# Fitting a miniprotein to a DUF4325 domain-containing protein

The binder covered a surface of helices and loops on a DUF4325 domain-containing protein from Myroides. The target's helices presented phenylalanine, leucine and methionine side chains, while an adjoining loop offered polar side chains and exposed backbone.

Target sequence: MKKIEIQVGDVLVELKFGYGVLRRLSEKWKINSINGVFERFGSFQNKDELGFDQLSTFGDLVQASASNAGFDLDSDDAVDALMVNPEKMQEIVLEFMKSLPKSNEDQKKKQLK

Starting binder, 86 residues: SISKFSYEQYVSYLRGHERSIATFKRQYAEAEKRGDEKALATLRFAIYLQQALRDAFEDLFTEFMLENGKTEADAQAVSDALAAEN

Folding the sequences together gives this model.
């Protein structure tokens, strides 16, 4: 799993992806399905302006991944850090999407190899 | 399959994110002309956000297509066509 770090003020915060991020987002957003967590990201299509729901969603993603790595990070501070270095966002979202559990068929095939 | 989205849902998400990218890029060009530094910073972030989402859904769509017997080239052709709508 790729190591991602972001600079938050004077602190280099580690982000860790996996089930722990999905669980934390599920709890915070009151969404009781993995697919539902992902649908939240898809709900930002067809936007003509940057909204606070978009900002808070990405802040929460970074906060959850920081907490999963053992770092205490406020969601708003995470948004501020992303505003300073938005290129990091693509890397973070890609690693989050890669952490999705594979289908049962895909998991069976990998276990048998 | 973990993919819970239909082909039509993936196309809708990709189309919508491509539209937002194009919209924010036009707004960025206008803000450049008027020298609006606050708008440029905000729009730069908005563009990166939408591009991150578009790229992530493209990866998922490609995996969906492969799981359904298509090729990466087939998936890329759809993605390219949707981007070209703008």

The binder's N-terminal loop lay near target Asn35 and Phe38. Its first helix followed the target loop from Phe44 to Glu49, and its second crossed the hydrophobic side chains of the target's helices. Each round applied one or more changes to the current lead, the best design up to that point. All structures and binding effects were computed rather than measured, and however plausible, they remain predictions.

## Round 1: Y13L+Y48M+A52H

Predicted affinity declined sharply with Y13L+Y48M+A52H, and the starting design remained the current lead. Binder Tyr13 had rested on target Gly42, Tyr48 on target Pro86 and Glu87, and Ala52 among target Met89, Gln90 and Val93. Histidine may have been too large for the alanine's space, but the variant could not be placed reliably, and no change was tested alone.

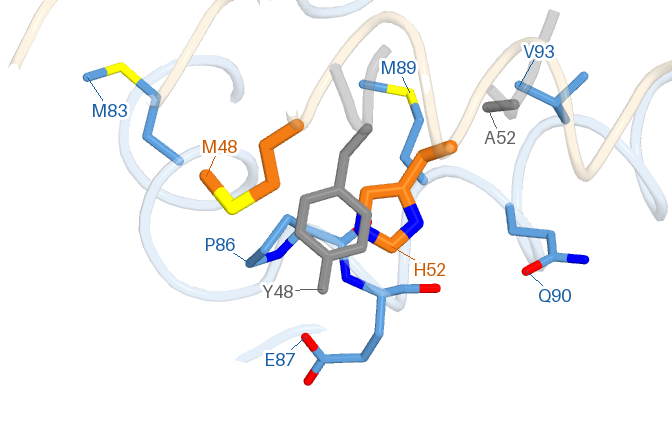
A52H and Y48M near target Pro86, Glu87, Met89 and Val93, with old side chains gray, new ones orange and target residues blue. In every panel, a dashed line is a polar contact in that particular model; the text goes by what most predictions agree on, which may be fewer bonds.

## Round 2: F5L+H17N+S20L

The F5L+H17N+S20L variant was predicted to bind less tightly than the current lead and was dropped. Binder Phe5 had covered target Phe38 and Glu39, His17 had met target Phe44 and Gln45, and Ser20 had hydrogen-bonded to the target backbone at Asn46 and Lys47. Leucine lacks serine's hydroxyl, which suggested one cause, although no dependable model of the complex emerged.

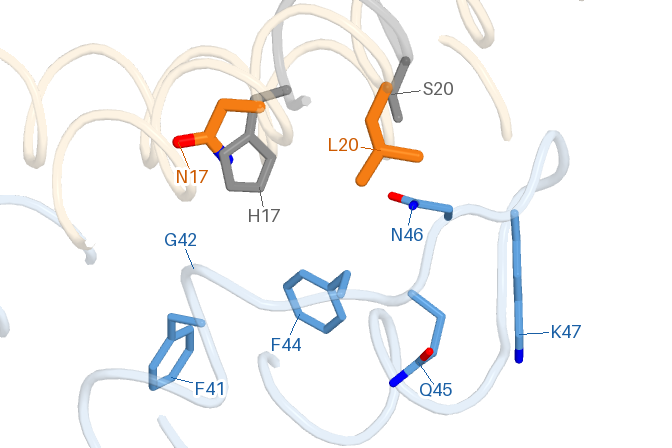
S20L and H17N beside target Phe44, Gln45, Asn46 and Lys47.

## Round 3: G16Y+R44H+A52H

In the G16Y+R44H+A52H variant, modelled binding was far weaker, so the current lead stood. Binder Gly16 had shared a backbone hydrogen bond with target Asn46, and binder Arg44 a salt bridge with target Glu87. Histidine, shorter and mostly neutral, would replace that arginine poorly, while the other changes put rings at small positions. With the variant's placement uncertain, these effects could not be separated.

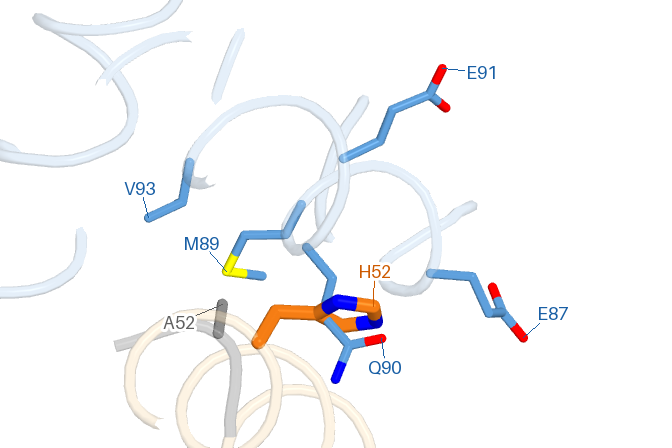
A52H, overlaid on the earlier design's pose, near target Met89, Gln90 and Val93.

## Round 4: Y13T+R19H+Y48W

Y13T+R19H+Y48W pushed predicted binding steeply downward and was rejected. The changes shrank the binder residue over target Gly42, removed an arginine that had hydrogen-bonded to the backbone of target Asn46, and enlarged the ring against target Pro86 and Glu87. Any of these could have spoiled the fit, and there was no trustworthy structure to decide among them.

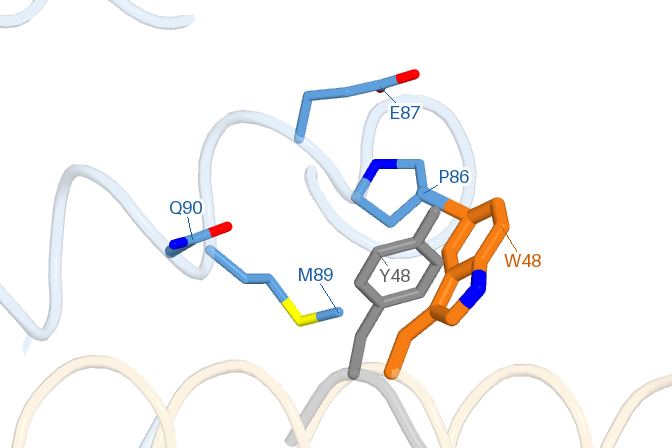
Y48W near target Pro86, Glu87, Met89 and Gln90.

## Round 5: Y48I+A52Y+D55Q

Computed affinity declined with Y48I+A52Y+D55Q, which was not kept. Binder Ile48 retained target Pro86 but not Glu87, and binder Gln55 settled against target Gln90. Binder Tyr52 met target Pro86, Glu87 and Gln90, giving up the alanine's contacts with target Met89 and Val93. The first helix also lost hydrogen bonds to target Asn46 and Asp48, suggesting that the whole binder had shifted.

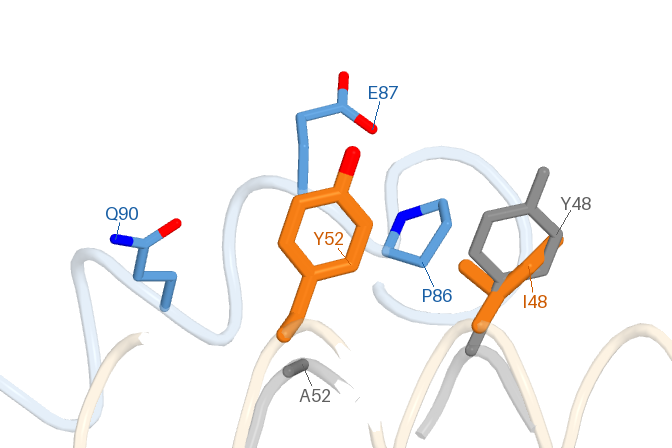
A52Y and Y48I near target Pro86, Glu87 and Gln90, with the old binder overlaid on the new pose.

## Round 6: G16L

The G16L variant was predicted to bind far less tightly than the current lead and was discarded. Having no side chain, binder Gly16 could approach target Asn46 backbone to backbone. The variant gave no reliable complex, but leucine probably obstructed that approach, as tyrosine may have done in round 3.

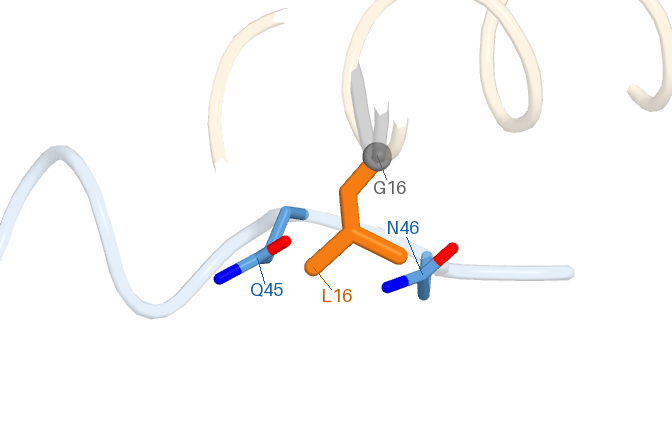
G16L, overlaid on the earlier design's pose, beside target Gln45 and Asn46.

## Round 7: A46R

In the A46R variant, modelled binding was weaker, and alanine was retained. Binder Arg46 still lay against target Leu50 and added a hydrogen bond to its backbone. However, binder Gly16 and Ser20 lost their hydrogen bonds to target Asn46, and binder His17 left target Phe44. The local gain apparently came at the expense of the first helix's fit.

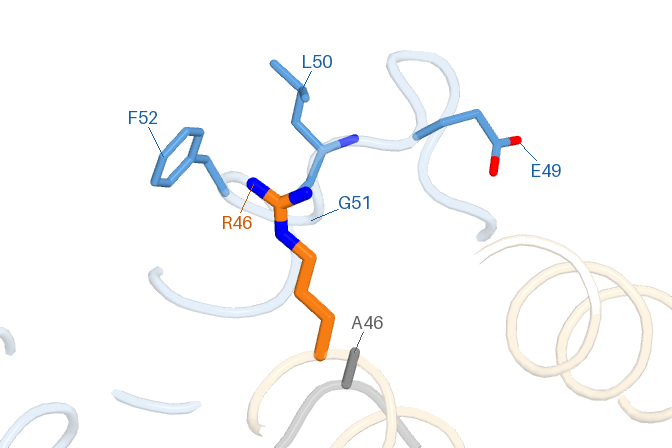
A46R beside target Glu49, Leu50 and Gly51.

## Round 8: L53M

L53M moved predicted binding downward and was set aside. Binder Leu53 had nestled among target Phe41, Phe44 and Phe58, whereas methionine engaged only Phe41. The salt bridge from binder Arg44 to target Glu87 also disappeared. Since both side chains are hydrophobic, shape was the likely difference, with branched leucine filling the aromatic cluster better.

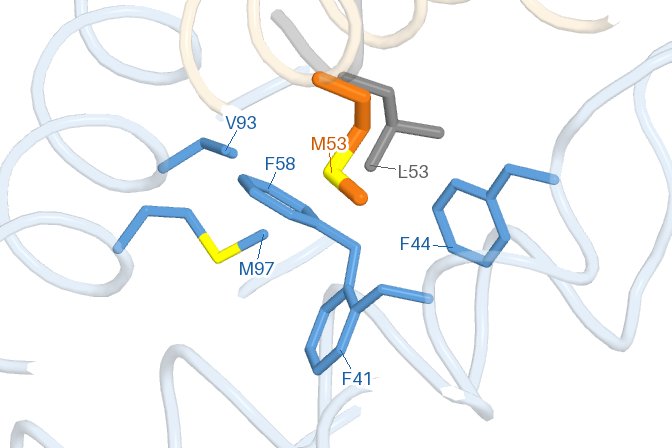
L53M among target Phe41, Phe44 and Phe58.

## Round 9: H17F

Predicted affinity improved greatly with H17F, and this variant became the current lead. Binder Phe17 preserved the histidine's contacts with target Phe44 and Gln45 and also reached target Gly42. A nonpolar ring probably suited this patch because it could be buried without the cost of stripping water from histidine's nitrogens.

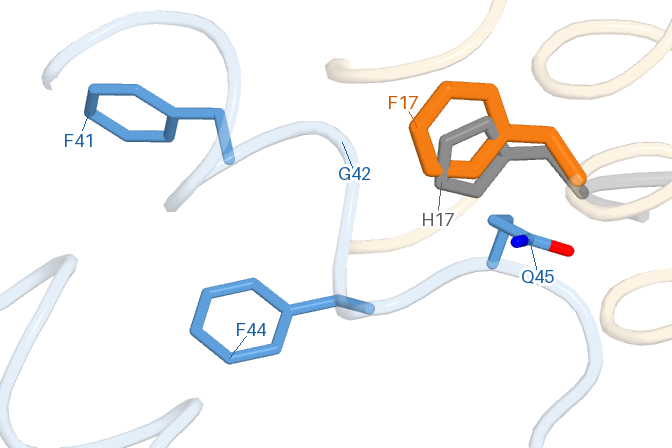
H17F beside target Gly42, Phe44 and Gln45.

## Round 10: I2L

The I2L variant was expected to bind less tightly than the current lead and was not adopted. In that lead, binder Ile2 touched target Phe38, Leu100 and Pro101, but leucine kept only Leu100. Moving the side chain's branch point seemed to loosen the N-terminal loop's fit, despite a new contact between binder Leu60 and target Met97.

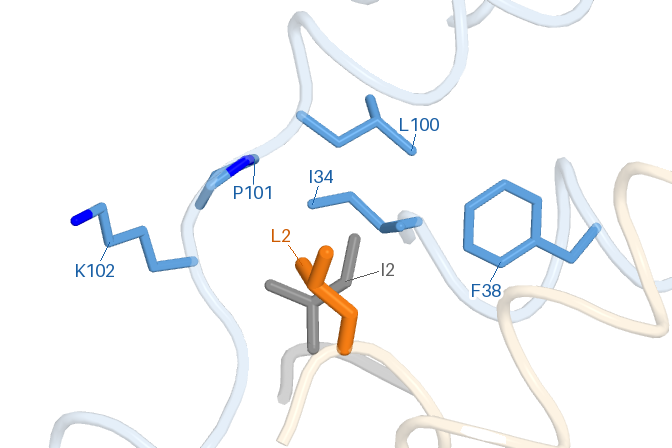
I2L near target Phe38, Leu100 and Pro101.

## Round 11: L66S

In the L66S variant, modelled binding was about as strong as in the current lead, which stayed in place. Binder Leu66, in the second helix, had leaned on target Lys109, while serine found no lasting partner. Binder Phe17 also lost target Phe44. Neither contact appeared essential.

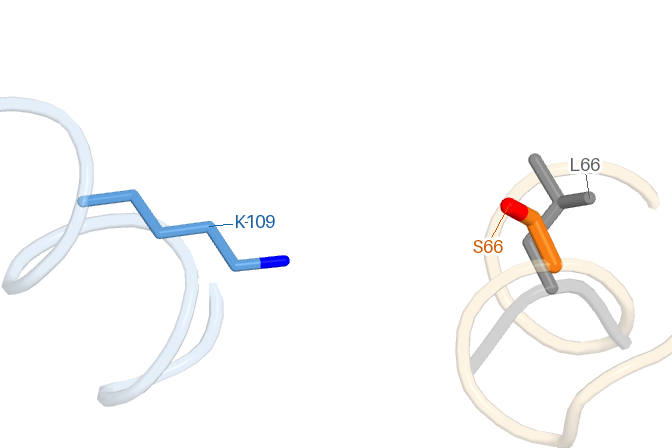
L66S beside target Lys109.

## Round 12: S3V

S3V pushed predicted binding upward and joined H17F in the current lead. Binder Ser3 had only grazed target Asn35, whereas valine sat against target Phe38. Binder Leu60 also gained target Met97. Covering an aromatic ring with a small hydrophobic side chain plausibly anchored the N-terminal loop.

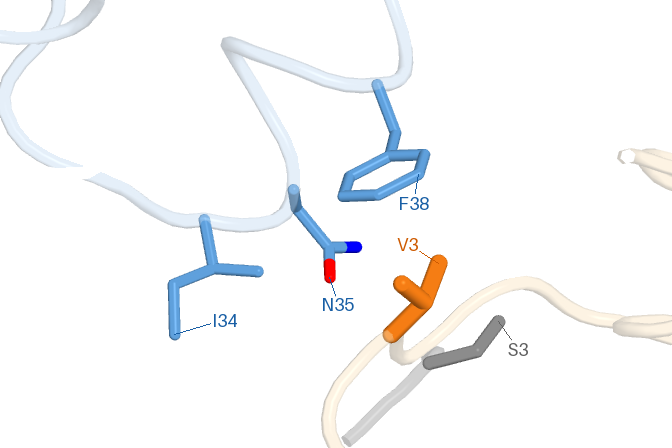
S3V near target Ile34, Asn35 and Phe38.

## Round 13: F5G

Computed affinity declined with F5G, so phenylalanine stayed. Binder Phe5 had spanned target Asn35, Phe38 and Glu39, and glycine held none of them. Binder Tyr13 and Phe57 picked up target Phe38, apparently without compensating. Removing the ring probably reduced the buried surface and made the loop more flexible.

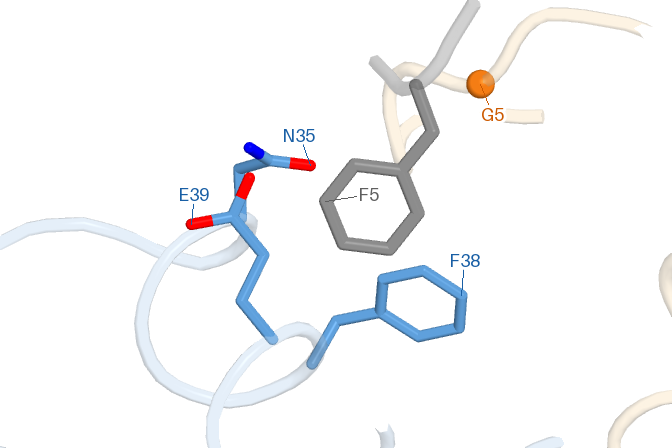
F5G beside target Asn35, Phe38 and Glu39.

## Round 14: R19K+F24L+L53R

The R19K+F24L+L53R variant was predicted to bind far less tightly and was rejected. Binder Lys19 made no persistent contact, and Leu24 touched target Leu50 instead of the stretch from Lys47 to Glu49. Binder Arg53 hydrogen-bonded to target Gln54 and the Phe41 backbone but lost target Phe44 and Phe58. Placing a charge at that aromatic cluster was a likely penalty, although this change was not isolated.

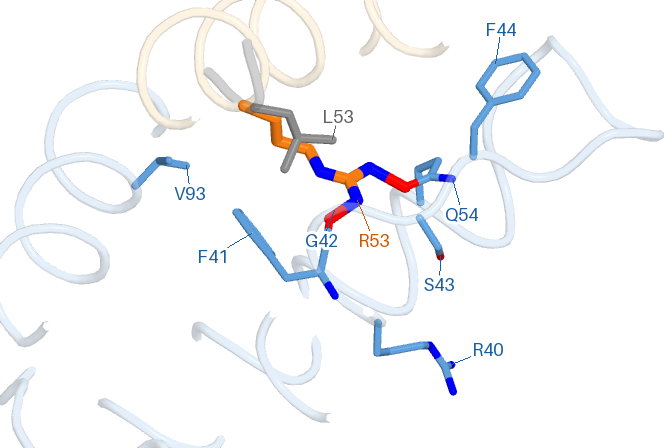
L53R near target Phe41, Phe44 and Gln54.

## Round 15: D59Y

In the D59Y variant, modelled binding roughly matched that of the current lead, and the change was not taken up in this round. Binder Asp59 had merely brushed target Leu94, while tyrosine lay across target Leu94, Met97 and Lys98. Meanwhile, binder Thr42 and Phe45 lost target Leu50, which may have offset the added packing.

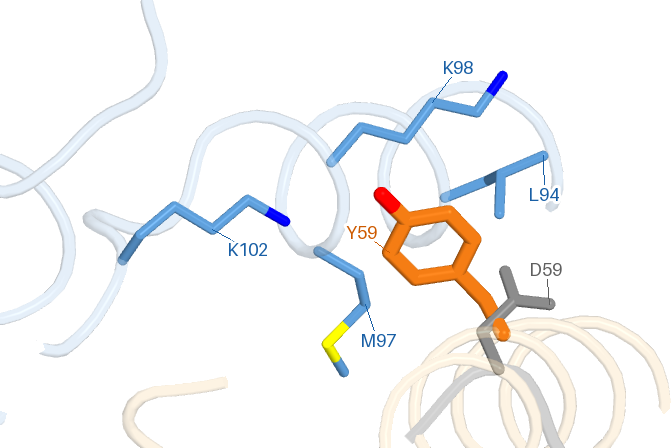
D59Y near target Leu94, Met97 and Lys98.

## Round 16: F17M+A56G+D59Y

F17M+A56G+D59Y moved predicted binding upward, and all three changes entered the current lead. Binder Met17 kept only target Gly42, Gly56 skimmed target Val93 and Met97, and Tyr59 rested on target Met97 and Lys98. Elsewhere, binder Gln50 gained a hydrogen bond to target Gln54, and binder Phe57 reached target Met97, formerly the partner of binder Ala56. Removing that methyl group may have let the helix resettle, but contacts were lost as well as gained, and the credit belonged to the combination.

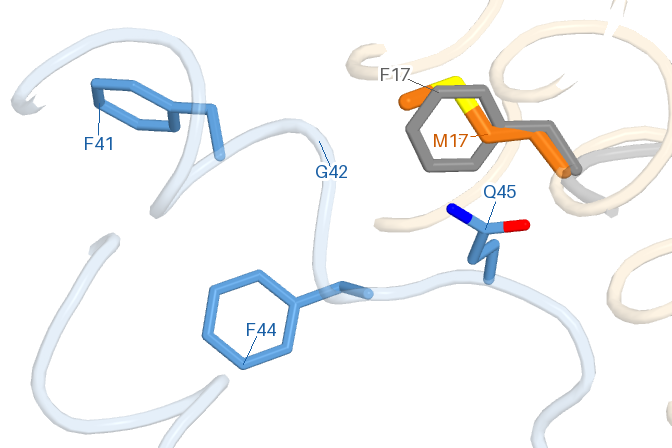
F17M beside target Gly42, Phe44 and Gln45.

## Round 17: R19S

Predicted affinity showed no real departure with R19S, leaving the current lead unchanged. Both arginine and serine at binder position 19 made only glancing contact with target Asn46, so length and charge seemed to matter little there.

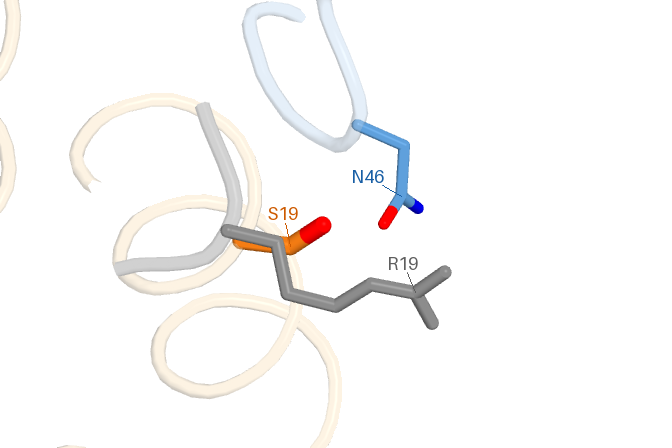
R19S beside target Asn46.

## The best design and what the target wanted

The best design came from round 16. It differed from the start by S3V+H17M+A56G+D59Y and was predicted to bind far better, with a confidently modelled interface.

Final sequence: SIVKFSYEQYVSYLRGMERSIATFKRQYAEAEKRGDEKALATLRFAIYLQQALRDGFEYLFTEFMLENGKTEADAQAVSDALAAEN

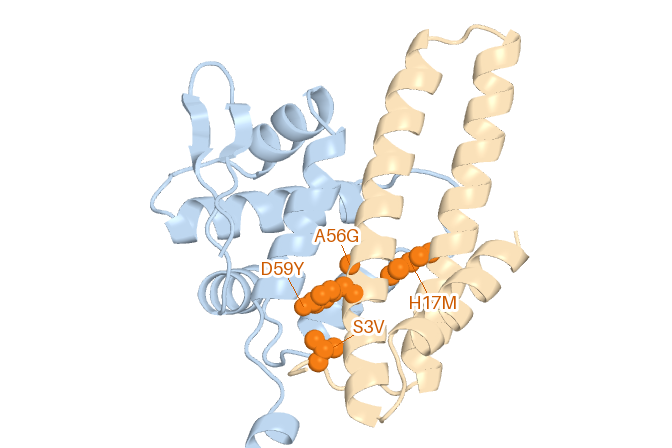
The final complex, with the target pale blue, the binder pale orange and side chains that differ from the start as orange spheres.

In the binder's N-terminal loop, the predictions favored hydrophobic side chains: Ile2 against target Leu100 and Pro101, and Val3 and Phe5 over target Phe38. In the first helix they favored Gly16, which approached the target loop closely, alongside hydrogen bonds from binder Ser20 and Gln27. Binder position 17 did best when nonpolar, as phenylalanine or, together with Gly56 and Tyr59, as methionine.

In the second helix, the predictions favored Leu53 in the target's phenylalanine cluster and a small Ala46 beside target Leu50. Binder Phe45 and Leu49 supplied further hydrophobic packing but were never varied. Binder Tyr48 and Ala52 appeared worth keeping, though they were changed only in combinations, while positions 19 and 66 tolerated serine.

The changes to avoid were bulk at binder position 16 and probably 52, arginine at 46, methionine and probably charge at 53, leucine at 2, and glycine at 5. A new local contact did not ensure better predicted binding when the rest of the interface gave ground.